Client: What chemical problem does this site on a bacterial core-binding (CB) domain-containing protein pose for a nanobody?

The target sequence is: MNIRDITKHIKWKEGASDSTKDRTIQRIQAMANAIEIQFPEVRYCNQIKLKHMKYVREAWFDNEGLKPTTMADYTRAMRLMIKALGKERHWFGHLGLVQDPSRGGRRVVSRVTKTRSRNRR

The starting nanobody is: QLQLVESGGGLVQPGGSLRLSCEASGFIVKDFLMAWYRQAPGKQRELVAFIIFGFPPQYADSVKGRFTISRDNAKNTVYLQMNSLRPEDTAIYYCAKQLSPSRPGEDNYWGKGTPVTVSS

The two are predicted to dock like this:
Amino acid sequence: MNIRDITKHIKWKEGASDSTKDRTIQRIQAMANAIEIQFPEVRYCNQIKLKHMKYVREAWFDNEGLKPTTMADYTRAMRLMIKALGKERHWFGHLGLVQDPSRGGRRVVSRVTKTRSRNRR
Amino acid sequence: QLQLVESGGGLVQPGGSLRLSCEASGFIVKDFLMAWYRQAPGKQRELVAFIIFGFPPQYADSVKGRFTISRDNAKNTVYLQMNSLRPEDTAIYYCAKQLSPSRPGEDNYWGKGTPVTVSS
């Protein structure tokens, strides 16, 4: 999948090296390609829906048996991808990507399913 | 300066095998996502397989179990081993290097393609 429509909207942290940017873009390209392979009708970045990102987050990583450090790297890249798509407010809660602002704080969550993060929206 | 040279295409009967090669110059293949695409006459280019460092190779469902993407870092070459070929595999096969669009003059790079015909 051509990801130019994503990468042109990435907001890089100040001082990010070219090698850091290249690695991040390679991971976004891999996730876009995984969507294209699984959903051949998805050819352009504007066709990526929440269900496609759920496939990547919930199925593709599990099927590949990724190490925790690799998962963290792809999770960071996924946040940038979703932000560049303009979907942060709508998708982050559904994907479990909302970051906890406090390490010592504990949020009470109604337990309905293991995949829901109701209090993080 | 960058170059991708595909080879190994040709005419083959159904059930036959071919190995496509993509020899790269001007960059190191292990540092990039490398992909094989194909385009049949009158159809859009489709992603067939890709390989990236630190991740298992990935395949389209239509080629799973029949095609294998691999990399030889010493030869700076990517391969597509195609087994149990079918008439629907007939296409021009393209090797692609994924570039960082964050740098000027760096974009996805495509080879010229190598034709594969599967016919009796």
């Amino acid at each position: 999948m051509n990801i130019r429509d994503i990468t042109k909207h990435i907001k890089w942290k100040e001082g990010a090296s070219d090698s850091t940017k290249d690695r991040t873009i390679q991971r976004i390209q891999a996730m876009a390609n995984a969507i294209e392979i699984q959903f051949p009708e998805v050819r352009y970045c504007n066709q990526i829906k929440l269900k496609h990102m759920k496939y990547v987050r919930e199925a593709w990583f599990d099927n590949e048996g990724l190490k925790p450090t690799t998962m963290a790297d792809y999770t960071r890249a996924m946040r940038l991808m979703i932000k560049a798509l303009g979907k942060e407010r709508h998708w982050f809660g559904h994907l479990g990507l909302v970051q906890d602002p406090s390490r010592g704080g504990r949020r009470v969550v109604s337990r309905v399913t293991k995949t829901r993060s109701r209090n993080r929206r | 300066q960058l170059q991708l040279v595909e080879s190994g295409g040709g005419l083959v009967q159904p059930g036959g095998s071919l190995r496509l090669s993509c020899e790269a110059s001007g960059f190191i293949v292990k540092d990039f996502l490398m992909a094989w695409y194909r385009q049949a006459p009158g159809k859009q280019r489709e992603l067939v397989a890709f390989i990236i460092f630190g991740f298992p190779p990935q395949y389209a469902d239509s080629v799973k179990g029949r095609f294998t993407i691999s990399r030889d870092n010493a030869k700076n070459t990517v391969y597509l081993q195609m087994n149990s070929l079918r008439p629907e595999d007939t296409a021009i096969y393209y090797c692609a290097k994924q570039l960082s669009p964050s740098r000027p003059g760096e974009d996805n790079y495509w080879g010229k393609g190598t034709p594969v015909t599967v016919s009796s």

Consultant: The largely helical site mixes nonpolar patches with polar and charged side chains, so a binder must cover the former while leaving the latter with water or hydrogen-bond partners. All structures and binding effects here are predictions, not measurements. Numbering is sequential along each chain, without an antibody scheme.

Initially, binder Phe50 in CDR2 covers target Ala30, Asn33, Ala34 and Ile37, while binder Phe55 and Gln58 meet target Trp60. CDR1 reaches target Gln26, and Arg103 in CDR3 pairs with target Asp22.

Client: Does p.Phe50Ser strengthen the binder's hold on the target?

Consultant: No, predicted binding gets far weaker, and no reliable pose emerges. Serine is probably too small and polar to replace a ring lying across the target helix from Ala30 to Ile37. The starting sequence remains the working design.

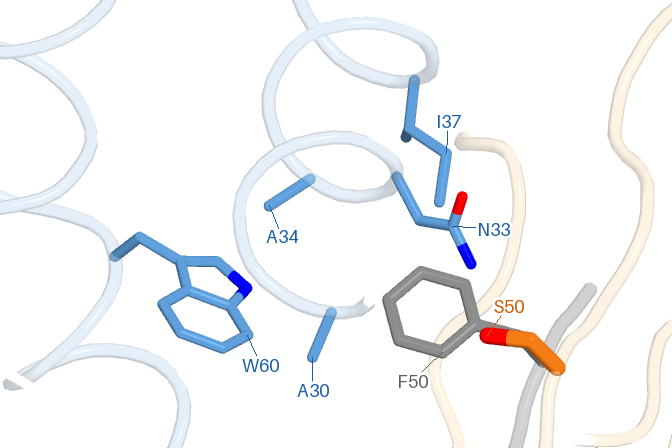
Binder p.Phe50Ser, with the old side chain gray, the new one orange, and target Ala30, Asn33, Ala34 and Ile37 blue. These views use one predicted model apiece and draw its polar contacts as dashes; the text counts only contacts that most of the models share.

Client: Does a design with p.Phe55Tyr, p.Gln58Arg, p.Gln98Asp and p.Asn108Ala bind more tightly?

Consultant: No, modelled binding is much weaker. In CDR2, Phe55 originally covers target Trp60, Leu66 and Tyr74, and Gln58 hydrogen-bonds to target Trp60 and Glu64. Both CDR3 positions lie by target Gln29. With four substitutions and no dependable new pose, the cause stays open.

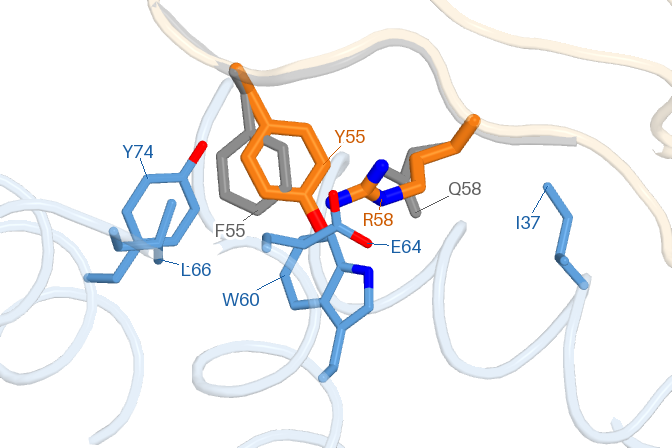
Binder p.Phe55Tyr and p.Gln58Arg, overlaid on the earlier pose, near target Trp60, Glu64 and Tyr74.

Client: How would you characterise p.Lys30Gln, p.Phe50Tyr, p.Ile52Pro and p.Pro101Asn together?

Consultant: Favourable: predicted binding improves, and this becomes the working design. Binder Tyr50 keeps a ring on the helix and adds hydrogen bonds to the backbone of target Ala30 and Ala34. Binder position 52 shifts from target Gln26 to Ala30, while neighbouring Phe53 gains packing against target Arg23 and Gln26 and a backbone hydrogen bond to target Tyr74.

Binder Gln30, like the lysine, has no lasting contact, and Asn101 gives up proline's contact with target Arg4. The CDR2 pair plausibly drives the gain, but neither substitution is isolated.

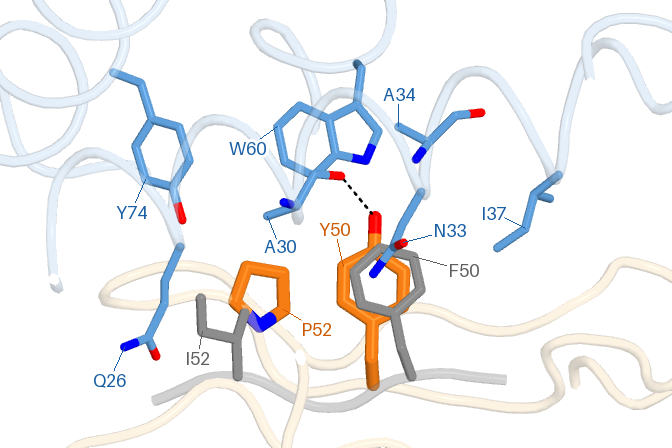
Binder p.Phe50Tyr and p.Ile52Pro beside target Gln26, Ala30, Ala34 and Tyr74.

Client: Do p.Phe53His, p.Phe55Met, p.Ser100Ala and p.Ser102Ile leave binding unchanged?

Consultant: Yes, roughly, in the predictions, so the working design stays. Binder His53 hydrogen-bonds to target Arg23, and nonpolar Met55 still covers target Trp60, Leu66 and Tyr74. In CDR3, Ala100 remains peripheral and position 102 moves from target Lys21 to Ile25. Binder Leu33 loses its backbone hydrogen bond to target Gln26, so gains and losses may cancel.

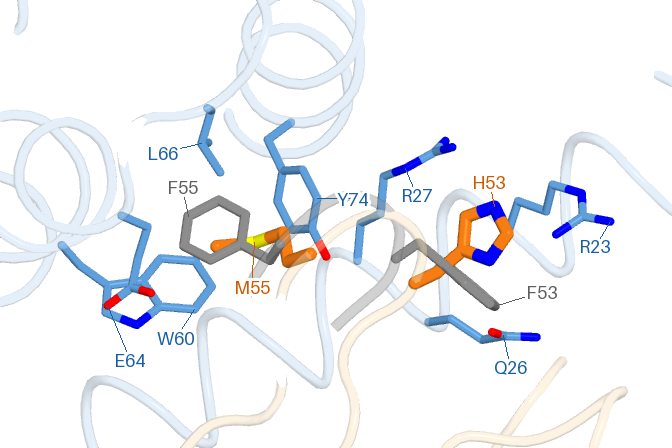
Binder p.Phe55Met and p.Phe53His with target Arg23, Trp60, Leu66 and Tyr74.

Client: Does p.Asp31Thr, in CDR1, strengthen the hold?

Consultant: No, computed binding gets far weaker, with no trustworthy pose. Binder Asp31 only grazes target Gln26, so its contacts do not explain the loss.

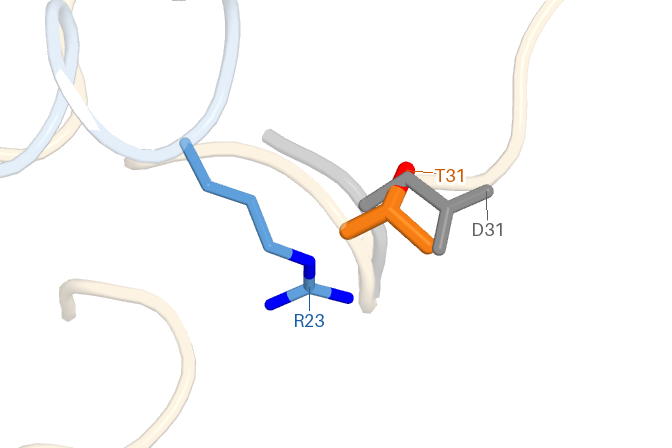
Binder p.Asp31Thr, overlaid on the earlier pose, near target Arg23.

Client: Does the p.Phe55Pro design bind more tightly than the working design?

Consultant: No, predicted binding is essentially unchanged, and proline is not kept. It meets target Trp60, Leu66 and Tyr74 as phenylalanine does, suggesting that this patch accepts nonpolar contact without needing an aromatic ring.

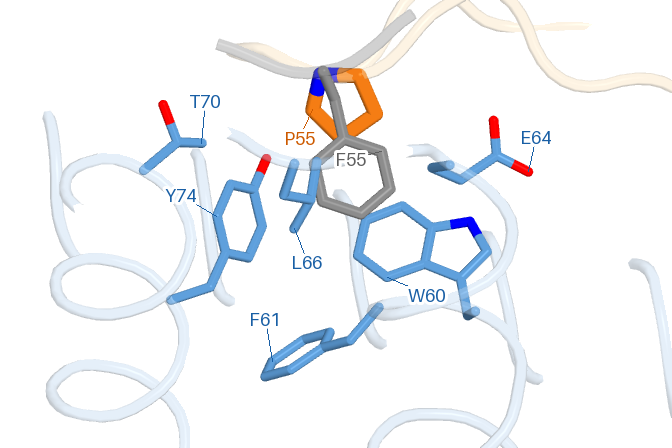
Binder p.Phe55Pro against target Trp60, Leu66 and Tyr74.

Client: What is the effect of p.Asp31Asn, p.Tyr50Phe, p.Phe53Gly and p.Phe55Tyr?

Consultant: Unfavourable: modelled binding suffers greatly. Binder Phe50 lacks the hydroxyl that bonds to the target backbone, and Gly53 gives up packing against target Arg23 and Gln26. Those losses may outweigh new hydrogen bonds from binder Asn31 to target Gln26 and from binder Tyr55 to the backbone of target Trp60.

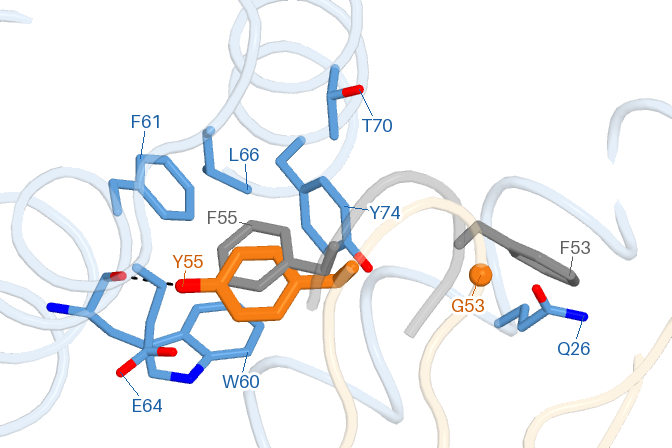
Binder p.Phe55Tyr and p.Phe53Gly with target Gln26, Trp60, Leu66 and Tyr74.

Client: Do p.Leu33Tyr, p.Phe53Pro, p.Leu99Ile and p.Asn101Ser leave binding unchanged?

Consultant: Yes, expected binding is about the same, and none carries forward. Tyr33 in CDR1 gains a hydrogen bond to target Asn33 as binder Gln98 loses one. Binder Pro53 retains the backbone bond to target Tyr74. In CDR3, Ser101 bonds to target Asp22, but Ile99 loses leucine's packing against target Ile3 and Arg4. It looks like an even trade.

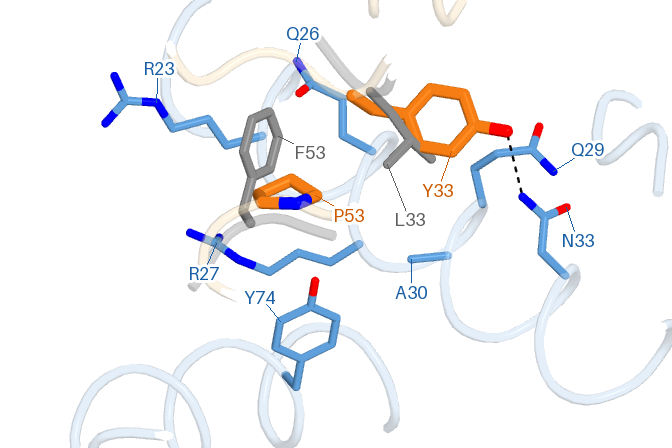
Binder p.Leu33Tyr and p.Phe53Pro near target Gln26, Arg27, Asn33 and Tyr74.

Client: Does p.Gln58Lys strengthen binding?

Consultant: No, predicted binding gets far weaker. Lysine forms a salt bridge with target Glu64 but loses glutamine's hydrogen bond to target Trp60. Elsewhere, binder Asp107 loses its salt bridge with target Arg4. The new charge pair may not repay those losses and the cost of stripping water from lysine.

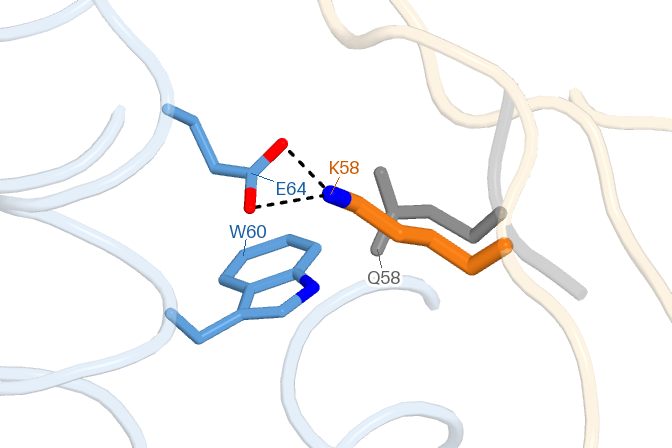
Binder p.Gln58Lys beside target Trp60 and Glu64.

Client: Is binding tighter with p.Phe32His, p.Tyr50Lys, p.Phe55Leu and p.Arg103Lys?

Consultant: No, it is computed to be much weaker, and the pose is uncertain. In the working design, binder Phe32 and Arg103 have little target contact, while position 55 tolerates some other nonpolar residues. Replacing the helix-covering Tyr50 with a flexible, charged chain is the likeliest cause, though unproven.

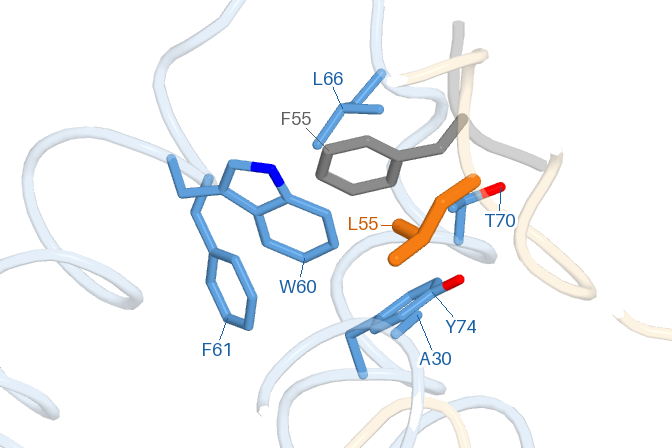
Binder p.Phe55Leu, overlaid on the earlier pose, near target Trp60, Leu66 and Tyr74.

Client: How would you characterise p.Phe53Tyr, p.Pro56Lys, p.Asn101Ser and p.Gly105Pro?

Consultant: Unfavourable: predicted binding suffers badly, leaving no reliable pose. Beforehand, binder Phe53 rests against target Arg23 and Gln26, and the other three only brush the target. Removing one proline and adding another could alter the shapes of CDR2 and CDR3, but the contacts cannot settle that.

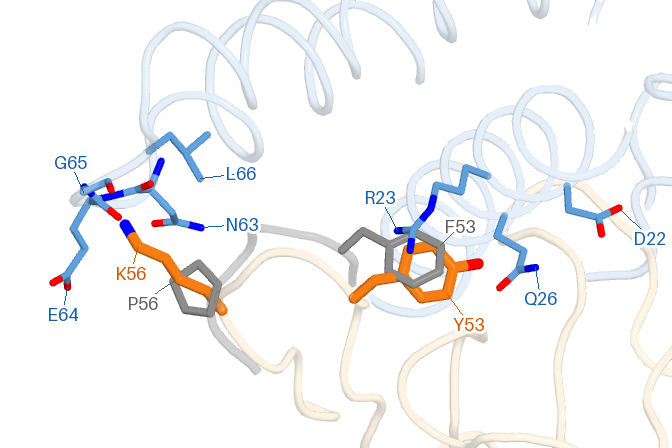
Binder p.Phe53Tyr and p.Pro56Lys, overlaid on the earlier pose, near target Arg23, Gln26 and Glu64.

Client: Do p.Gln30Ser, p.Phe32Tyr, p.Pro52Ile and p.Gln58Arg leave binding unchanged?

Consultant: No, modelled binding falls sharply. The CDR1 positions still make little or no contact. Binder Ile52 returns to target Gln26, and binder Phe53 loses its hold on target Arg23, Gln26 and Tyr74. Binder Arg58, like lysine, touches target Trp60 without hydrogen-bonding to it. Either CDR2 substitution could be responsible.

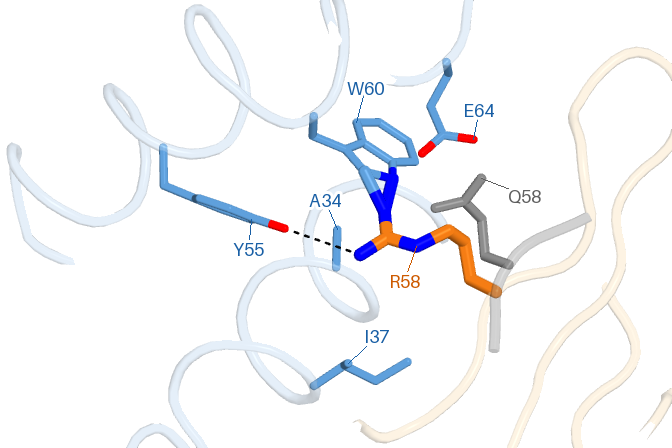
Binder p.Gln58Arg with target Ile37, Trp60 and Glu64.

Client: Does p.Ser102Thr, in CDR3, strengthen the hold?

Consultant: Yes, it strengthens predicted binding and joins the working design. Serine lies against target Lys21, whereas threonine meets target Ile25, a nonpolar partner that plausibly suits its extra methyl group. Binder framework Tyr37 also gains hydrogen bonds to target Glu36 and the Met1 backbone, while some contacts with target Gln26 disappear, so the benefit may not be purely local.

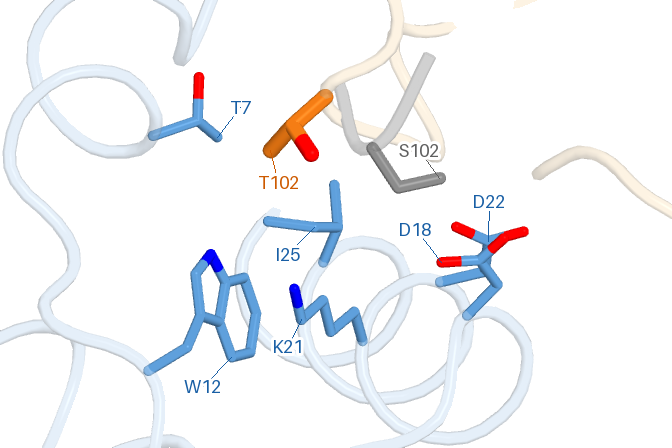
Binder p.Ser102Thr among target Trp12, Lys21, Asp22 and Ile25.

Client: Does p.Gln98Val give tighter binding than this working design?

Consultant: No, expected binding is far weaker. Valine still meets target Gln29 but cannot make glutamine's hydrogen bond to target Asn33. Binder Tyr37 and Leu99 also lose contacts. Since the Tyr33 design loses the same bond without penalty while supplying another, target Asn33 may need a polar partner from somewhere.

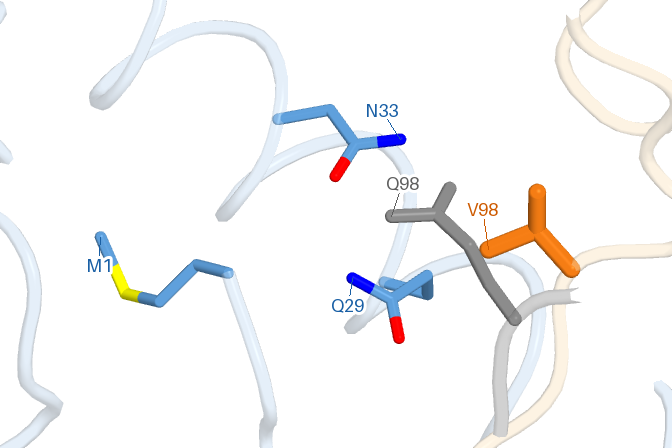
Binder p.Gln98Val near target Met1, Gln29 and Asn33.

Client: What is the effect of p.Tyr50Phe, p.Phe53Gly, p.Phe55Tyr and p.Thr102Phe?

Consultant: Unfavourable: computed binding suffers. Binder Phe102 reaches beyond target Ile25 to Trp12, Asp18 and Lys21, and binder Tyr55 bonds to the backbone of target Trp60. These additions apparently fail to offset losing the hydrogen bonds at binder position 50 and the Phe53 ring against target Arg23 and Arg27.

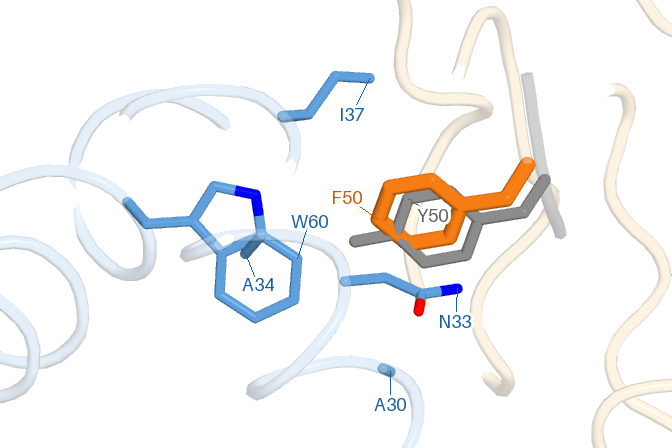
Binder p.Tyr50Phe beside target Ala30, Asn33, Ala34 and Ile37.

Client: Do p.Tyr50Phe, p.Phe53Gly, p.Ser100Gly and p.Asn101Pro leave binding unchanged?

Consultant: No, predicted binding goes down. Binder Phe50 now reaches target Trp60 but again lacks the hydrogen bonds, and Gly53 keeps only its backbone bond to target Tyr74. In CDR3, Gly100 loses serine's contact with target Gln26, while Pro101 stays on target Asp22. Two glycines may also make the loops costlier to order.

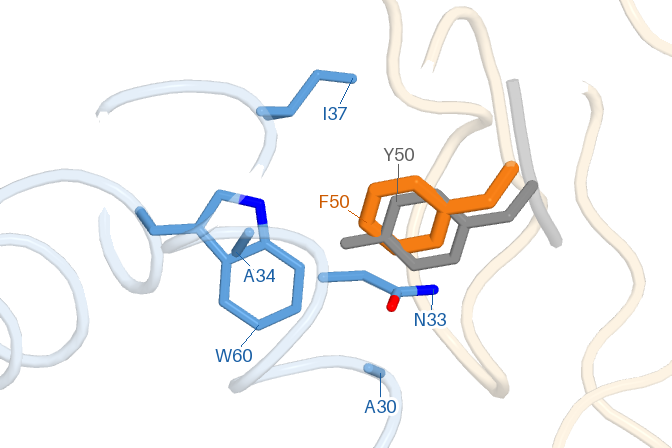
Binder p.Tyr50Phe with target Ala30, Ala34, Ile37 and Trp60.

Client: Do p.Tyr50Phe, p.Phe55Tyr, p.Gln98Asp and p.Ser100Gly strengthen binding?

Consultant: No, modelled binding gets far weaker. Binder Asp98 preserves the hydrogen bond to target Asn33, and binder Tyr55 adds one to the backbone of target Trp60. However, binder Phe50 cannot bond to the helix, Gly100 leaves target Gln26, and binder Tyr37 loses target Glu36. The missing hydroxyl or the new charge could contribute.

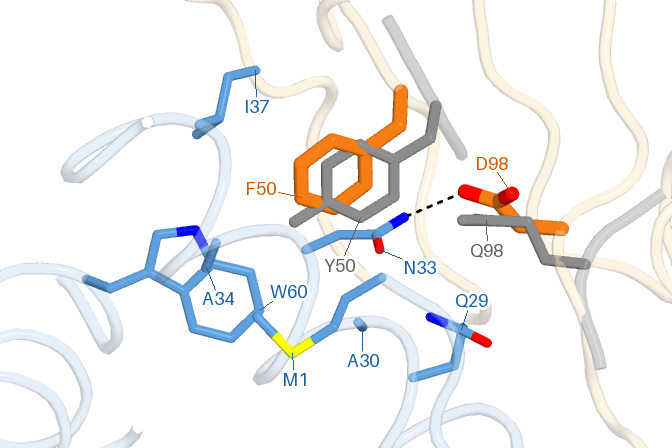
Binder p.Tyr50Phe and p.Gln98Asp near target Gln29, Ala30, Asn33 and Ala34.

Client: Which design is best overall?

Consultant: The one carrying p.Lys30Gln, p.Phe50Tyr, p.Ile52Pro, p.Pro101Asn and p.Ser102Thr. Its predicted binding is far better than the starting nanobody's, with a confidently modelled interface.

Its sequence is: QLQLVESGGGLVQPGGSLRLSCEASGFIVQDFLMAWYRQAPGKQRELVAYIPFGFPPQYADSVKGRFTISRDNAKNTVYLQMNSLRPEDTAIYYCAKQLSNTRPGEDNYWGKGTPVTVSS

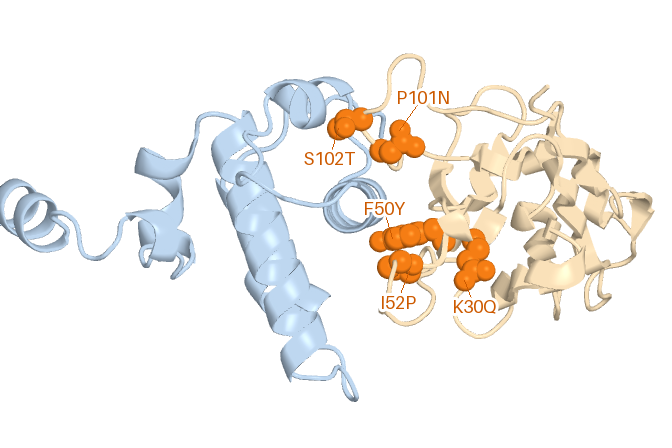
The whole final complex, with the target pale blue, the binder pale orange and side chains that differ from the start as orange spheres.

Client: What does this target want from a binder?

Consultant: The predictions favour tyrosine at binder position 50, offering a ring to cover the helix and a hydroxyl to reach its backbone. Every return to phenylalanine fares worse, though always alongside other substitutions. Binder Pro52 accompanies a well-seated position 53, where phenylalanine, histidine or proline appears acceptable. Binder position 55 suits nonpolar phenylalanine, methionine or proline against target Trp60, Leu66 and Tyr74.

Single substitutions give the clearest guidance. They favour neutral, hydrogen-bonding glutamines at binder positions 58 and 98, facing target Trp60 and Asn33, and threonine at 102 against target Ile25. They also favour keeping binder Asp31, for unclear reasons.

The predictions argue against serine at binder position 50, a positive charge at 58 and valine at 98. Glycine at 53 and tyrosine at 55 also merit caution, although that evidence comes only from combined substitutions.